User: How does a binder grip a surface where aromatic rings lie among acidic and basic side chains? The rings invite nonpolar packing, but covering a charge without giving it a partner is costly. My target is an AGAP010775-PA-like protein from Anopheles, and my binder is a nanobody, numbered sequentially along its chain.

Target: MISVYCEQSAYGGGWIVFQHRFNGEEDFYRNWVDYRDGFGSLDGEFWLGLENLHQLTSSRKHELMIVVIDTRGNYGYAHYDHFVIDDESENFKLKIVGRYEGTARDTLKQRLGDKFTTKDEDNDGWIYGNCAVSWKGAWWYDSCGSSDLNGPYAKSRKQSIAMTWDNFSGRSLTYTRMMIRHVD

Starting nanobody: QVQLQESGGGLVQPGGSLRLSCAASGDISSMASMGWYRQAPGHQRELVAVKQDGPATRYTESVKGRFTISRDNARKMVYLQMNSLKPEDTAVYYCNAKEIIVRRGRPTEYDYWGQGTQVTVSS

A model of the two together, with the target as the first chain:
Amino acid sequence: MISVYCEQSAYGGGWIVFQHRFNGEEDFYRNWVDYRDGFGSLDGEFWLGLENLHQLTSSRKHELMIVVIDTRGNYGYAHYDHFVIDDESENFKLKIVGRYEGTARDTLKQRLGDKFTTKDEDNDGWIYGNCAVSWKGAWWYDSCGSSDLNGPYAKSRKQSIAMTWDNFSGRSLTYTRMMIRHVD
Amino acid sequence: QVQLQESGGGLVQPGGSLRLSCAASGDISSMASMGWYRQAPGHQRELVAVKQDGPATRYTESVKGRFTISRDNARKMVYLQMNSLKPEDTAVYYCNAKEIIVRRGRPTEYDYWGQGTQVTVSS
């Protein structure tokens, strides 16, 4: 049994939030075990855990909603009508990323089939190093890609490595929320 | 449809304070974000303060430490407390709410805007 943060009102309700960032107080530069099992606080910034995410998305069909806001206050969202990740034996690979609709542009579909990488578990497609170490985050990197919602929270506009959702605005993000909802 | 109505604008001296209110005609708990924007003549509308879903609150840099946004869902109200006002804060202030509803796997975005309230900080 796990405690979850449910969004019951916005976006039509019924969502399980699995990632939330808005102030930079939680450290997201974490090891594999932390990304597998979850970290942070449900009333603050947190990551639910890849194992929980796998169990939820593989047991029933789920849709995915990602909400981002950049340093200028530009609001964007990305909706995918089906979202599944594989289990740990497949390194939580992105198994299904469905049809995109939104305003933040689609940066996740290109990662279909990519495995999750953390600073201590290199499963990316980059032959010269570990994307998680280079970008100080954790994601379904290839070599390395242009999206990383688990990257550093930007404390100033001069910070060169930060949470990004490329093709959205070209600016660092100050807010992220990732959430899933089962589809009847 | 939700209608938004601002109040509390007016003329104030530099260093003064005002509290803007935004009354909503319906439930606001479902809004993905609610906030305040402002527009001076000849300028584009700019974000002032926004409360996103969850605990997240954001201010534009020029008002940080001086303005405070708050939200009262029970009263269907959003407020902007503006302290230490400067002539540069002179603008029409608009209340905004954004609702995103996902139905049958399709998101639809609804934007609601008030008519605005004038804030004038005399030099």

Expert: All structures and outcomes here are computed, and none is measured. Initially, the binder's CDR3 lies across the target's Tyr11, Tyr75, Tyr77 and His79, while CDR2 meets Phe22, Tyr175 and Arg177. Each trial is compared with the template, the best design so far.

User: The first trial changes the binder's Ala32 to Ser, Asp53 to Asn and Ile101 to Lys. What happens?

Expert: The predicted effect is negative, and no reliable pose emerges. In the template, Ala32 in CDR1 rests on the target's Tyr11, Asp53 in CDR2 forms a salt bridge with Arg177, and Ile101 in CDR3 only grazes the target. Neutral Asn cannot keep that charge pairing, a plausible but unisolated cause.

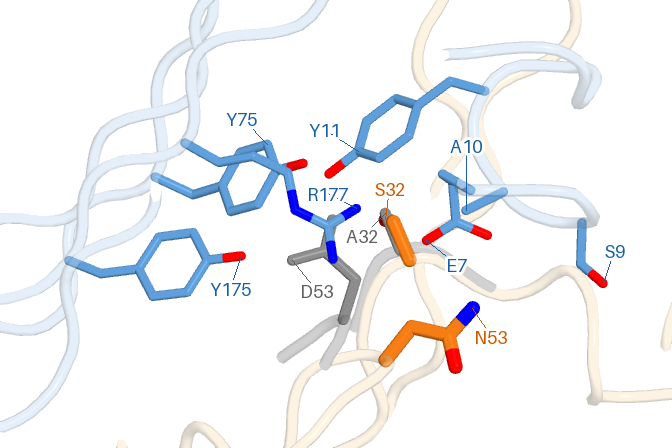
Asp53 to Asn and Ala32 to Ser, overlaid on the template's pose near the target's Arg177 and Tyr11, with old side chains gray, new ones orange and target residues blue. These views use one predicted model apiece and draw its polar contacts as dashes; the text goes by what most predictions agree on, which may be fewer bonds.

User: What about Ile100 to Met in CDR3?

Expert: It is predicted to impair binding. Ile100 packs against the target's Tyr11, Tyr75 and Tyr77 and makes a backbone hydrogen bond with Tyr11. The Met variant cannot be placed with confidence. Met is also nonpolar but more flexible, which may be a cost in this particular template.

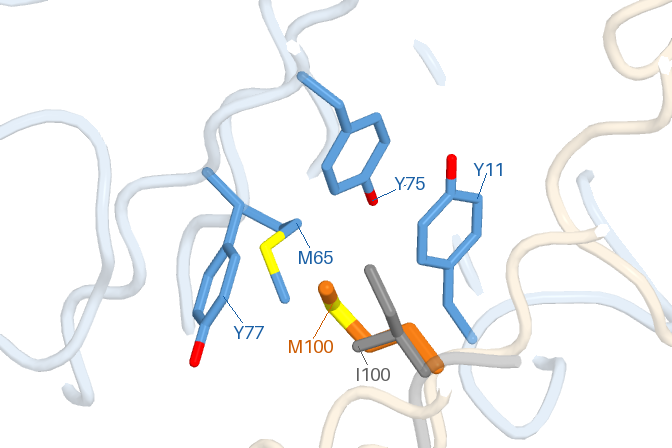
Ile100 to Met beside the target's Tyr11, Met65, Tyr75 and Tyr77.

User: And Gln52 to Arg, Ile101 to Ser and Gly105 to Leu?

Expert: The modelled interaction gets stronger, and this becomes the template. In CDR3, Gly105 offered a backbone hydrogen bond to the target's His79; Leu instead lies against Glu63, Asp81 and Val183. In CDR2, residue 52 trades the target's Ile69 and Tyr175 for Tyr75, while Ser101 stays peripheral. Leucine's added surface may help, but the edits share the credit.

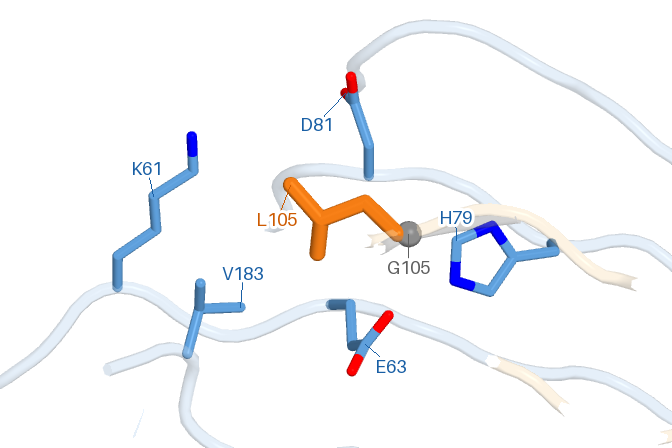
Gly105 to Leu near the target's Glu63, His79, Asp81 and Val183.

User: Next come Gly54 to Leu, Arg106 to Trp and Glu109 to Leu.

Expert: Binding is predicted to be greatly impaired, with no dependable pose. In CDR3, Arg106 pairs with the target's Glu101, albeit near its Arg99, and Glu109 hydrogen-bonds to Tyr77. The replacements can preserve neither bond. Leu might also strain CDR2 where Gly54 skims the target's Tyr175, so the cause remains open.

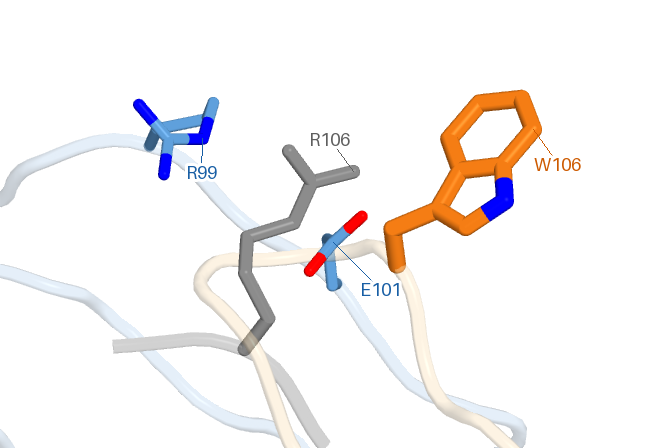
Arg106 to Trp, overlaid on the template's pose by the target's Arg99 and Glu101.

User: How does Arg52 to Val fare?

Expert: The predicted effect is positive, so Val52 joins the template. Arg lay against the target's Tyr75, whereas Val packs on Tyr175, and the binder's Ala56 regains contact with Phe22 and Tyr175. A compact nonpolar side chain seems to seat CDR2 better, even though CDR1 loses contacts with the target's Ser9.

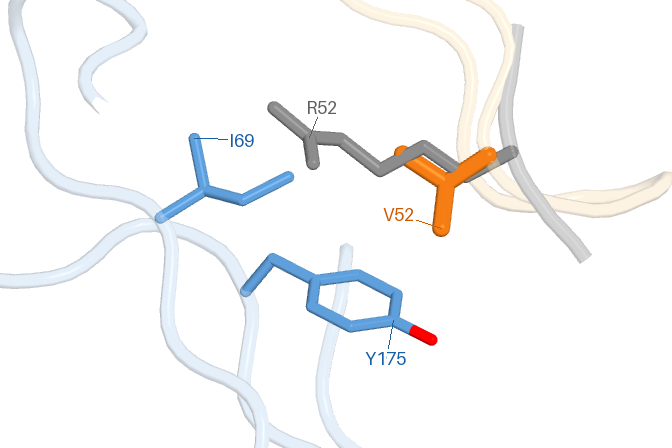
Arg52 to Val near the target's Ile69 and Tyr175, with the old binder overlaid on the new pose.

User: Suppose Asp53 goes to Pro.

Expert: The modelled interaction gets much weaker, and the pose becomes uncertain. Asp53 now hydrogen-bonds to the target's His20 and Tyr175 besides pairing with Arg177. Pro has no polar side chain to serve these partners, and it restricts the backbone too.

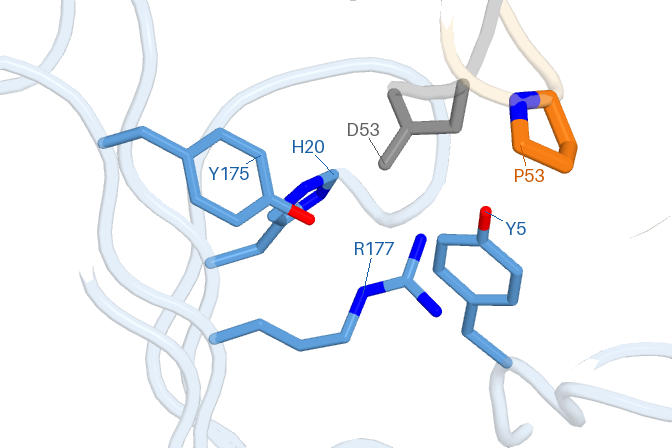
Asp53 to Pro, overlaid on the template's pose among the target's Tyr5, His20, Tyr175 and Arg177.

User: What does Arg58 to Thr do in CDR2?

Expert: The predicted effect is neutral, and the template stays. Arg only brushes the target's Thr174, while Thr packs against it, and the binder's Ser33 settles on Tyr75. The long, charged side chain appears dispensable here.

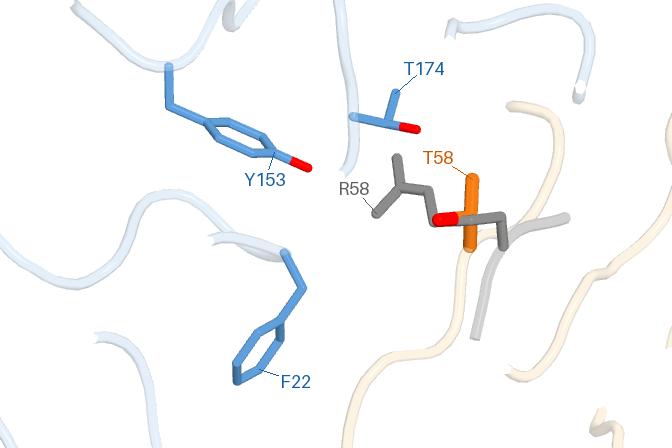
Arg58 to Thr near the target's Phe22, Tyr153 and Thr174.

User: And Asp53 to Trp?

Expert: This is predicted to impair binding severely, leaving no trustworthy pose. A bulky ring replaces the carboxylate that engaged the target's His20, Tyr175 and Arg177. Pro and Trp differ greatly in shape but both remove the charge, which suggests that the small acidic group matters.

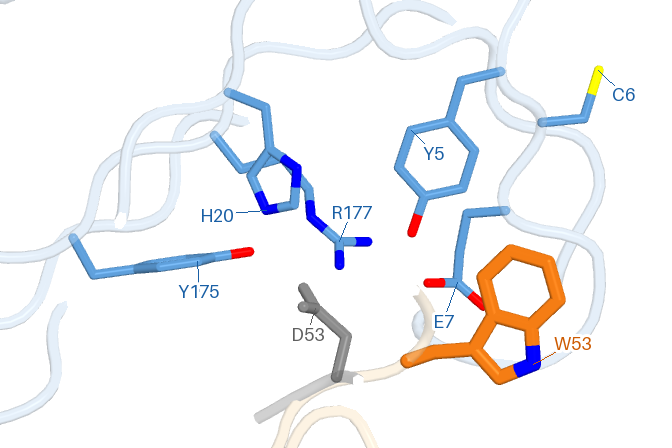
Asp53 to Trp beside the target's Tyr5, Glu7, His20, Tyr175 and Arg177.

User: Take Ser30 to Asn, Ile100 to Tyr and Leu105 to Met together.

Expert: The predicted effect is strongly negative, and the binder's placement is unresolved. Ser30 in CDR1 hardly reaches the target, whereas Ile100 sits among its tyrosines and Leu105 covers Glu63, Asp81 and Val183. Another ring could crowd those tyrosines, though this trial cannot separate that from the other edits.

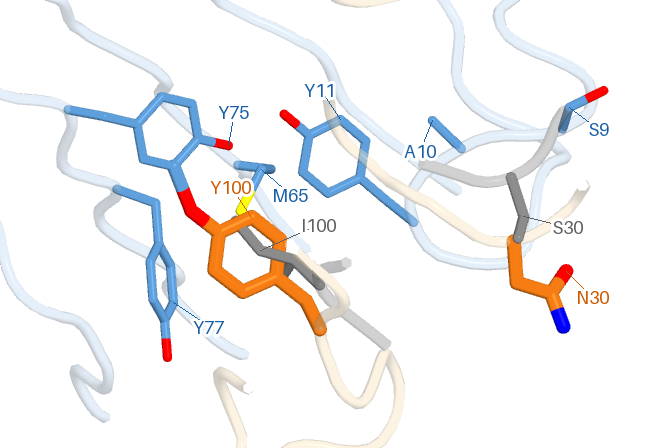
Ile100 to Tyr and Ser30 to Asn near the target's Ser9, Tyr11, Tyr75 and Tyr77.

User: How about Ser33 to Thr, Ile100 to Asp and Val102 to Lys?

Expert: The modelled interaction weakens sharply, without a credible pose. Ser33 makes only glancing contact with the target's Tyr75. Ile100, however, lies against aromatic rings, as does Val102 in CDR3, at the target's Trp15 and His79. Charges in these sheltered spots would probably lose water with little compensation, although neither is tested alone.

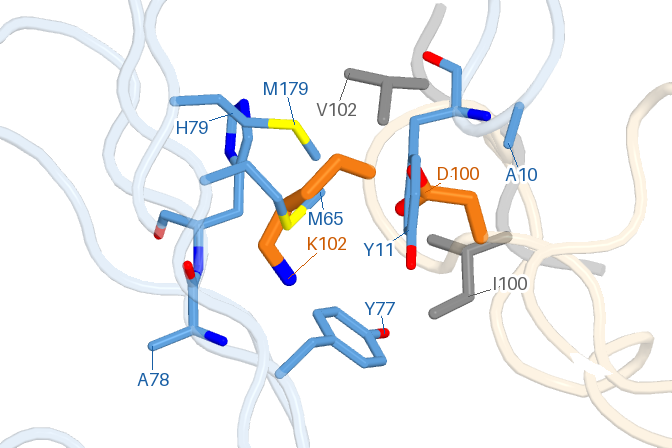
Val102 to Lys and Ile100 to Asp, overlaid on the template's pose near the target's Tyr11, Met65, Tyr77 and His79.

User: What follows from Pro107 to Glu in CDR3?

Expert: A large negative effect is predicted, and no convincing pose remains. Pro107 nestles against the target's Tyr77, His79 and Glu101. Glu substitutes a flexible, charged side chain for that compact ring, possibly disrupting the packing and placing acid beside acid.

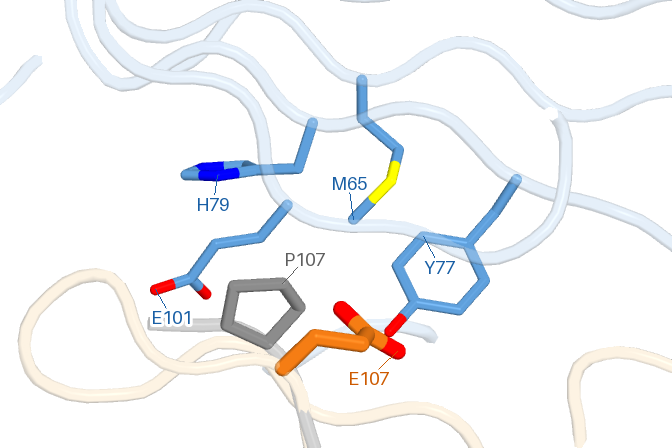
Pro107 to Glu by the target's Met65, Tyr77, His79 and Glu101.

User: Now consider Lys98 to Trp, Ile100 to Phe and Glu109 to Ile.

Expert: These are predicted to impair binding heavily, and the pose is unreliable. In CDR3, Lys98 rests on the target's Tyr75, Glu109 on Tyr77, and Ile100 on both. The new rings may overfill this aromatic patch, but no edit can be singled out.

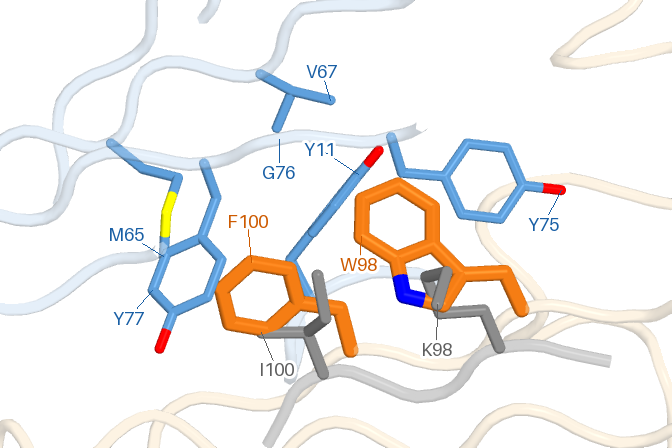
Ile100 to Phe and Lys98 to Trp near the target's Tyr11, Met65, Tyr75 and Tyr77.

User: And Pro107 to Lys?

Expert: The modelled interaction is far weaker, with no assured placement. Lys could in principle pair with the target's Glu101, yet it fares poorly, as Glu does. Repulsion cannot explain both results; more likely, a long, charged side chain is ill suited to proline's seat against Tyr77 and His79.

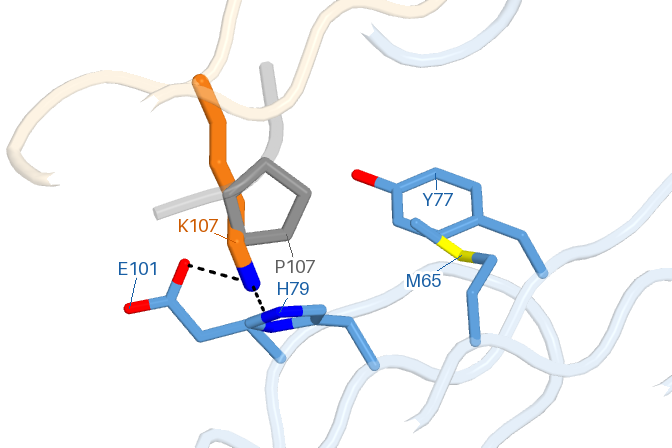
Pro107 to Lys beside the target's Met65, Tyr77, His79 and Glu101.

User: What comes of Arg58 to Ile, Lys98 to Arg and Pro107 to Val?

Expert: They are predicted to improve binding greatly, and all enter the template. Val107 keeps proline's partners, reaches the target's Met65 and adds a backbone hydrogen bond to Glu101. Ile58 packs on the target's Thr174 and Tyr175, where Arg made little contact, and Arg98 stays on Tyr75.

The binder's framework residues Tyr37 and Leu47 also meet the target's Gly73 and Arg72, respectively. Meanwhile, the binder's Arg106 loses its salt bridge and Ile100 leaves the target's Tyr77. Closer nonpolar packing plausibly outweighs these losses, but the gain belongs to the edits as a group.

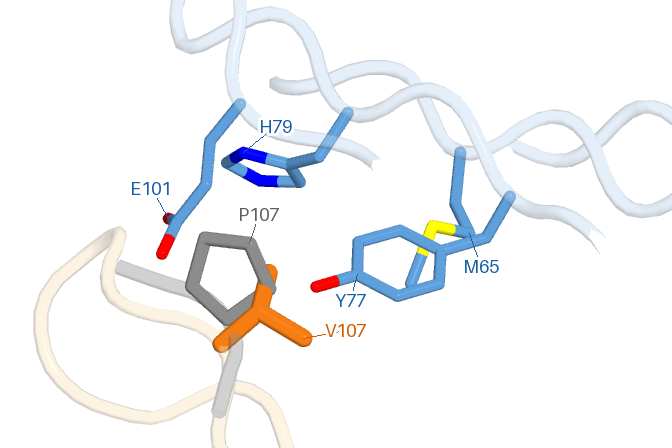
Pro107 to Val among the target's Met65, Tyr77, His79 and Glu101.

User: What does Ile100 to Met do on this template?

Expert: The modelled interaction is essentially unchanged, so Ile stays. Met keeps the backbone hydrogen bond to the target's Tyr11, packs on Tyr11 and Tyr75, and also reaches Tyr77. The same edit was unfavorable earlier, so its effect depends on context, perhaps because the surrounding interface now holds the loop more firmly.

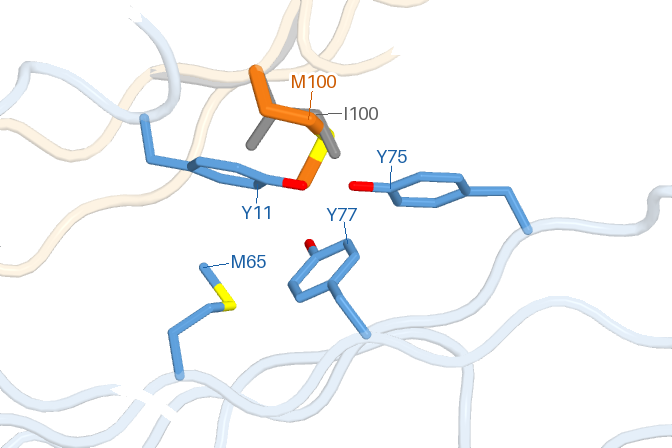
Ile100 to Met near the target's Tyr11, Met65, Tyr75 and Tyr77.

User: Which design is best overall, and what does this target want?

Expert: The best carries Val52, Ile58, Arg98, Ser101, Leu105 and Val107. It is predicted to bind far better than the starting nanobody, with a confidently modelled interface.

Final nanobody: QVQLQESGGGLVQPGGSLRLSCAASGDISSMASMGWYRQAPGHQRELVAVKVDGPATIYTESVKGRFTISRDNARKMVYLQMNSLKPEDTAVYYCNAREISVRRLRVTEYDYWGQGTQVTVSS

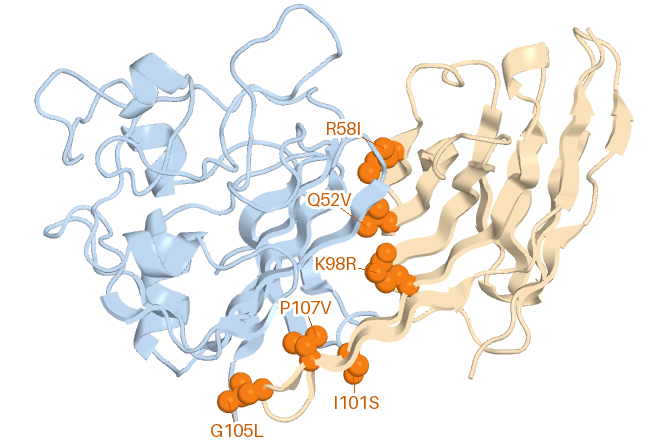
The whole final complex, with the target pale blue, the binder pale orange and side chains that differ from the start as orange spheres.

The predictions favor aliphatic side chains over the target's aromatic surface, anchored by a well-matched charge. In the binder's CDR2, that charge is Asp53, which pairs with the target's Arg177 and hydrogen-bonds to Tyr5 and His20. Around it, Val52, Ala56 and Ile58 cover the target's Tyr175.

In CDR3, the favored design sets Arg98 on the target's Tyr75, Ile or Met at 100 against Tyr11 and Tyr75, Val102 against Trp15 and His79, Leu105 toward Val183, and Val107 against Met65 and Tyr77. Several of these choices have support only in combination.

The clearest things to avoid are replacing the binder's Asp53 and putting a long, charged side chain at 107. More tentatively, the predictions disfavor aromatic rings at 98 and 100, and charges at 100 and 102.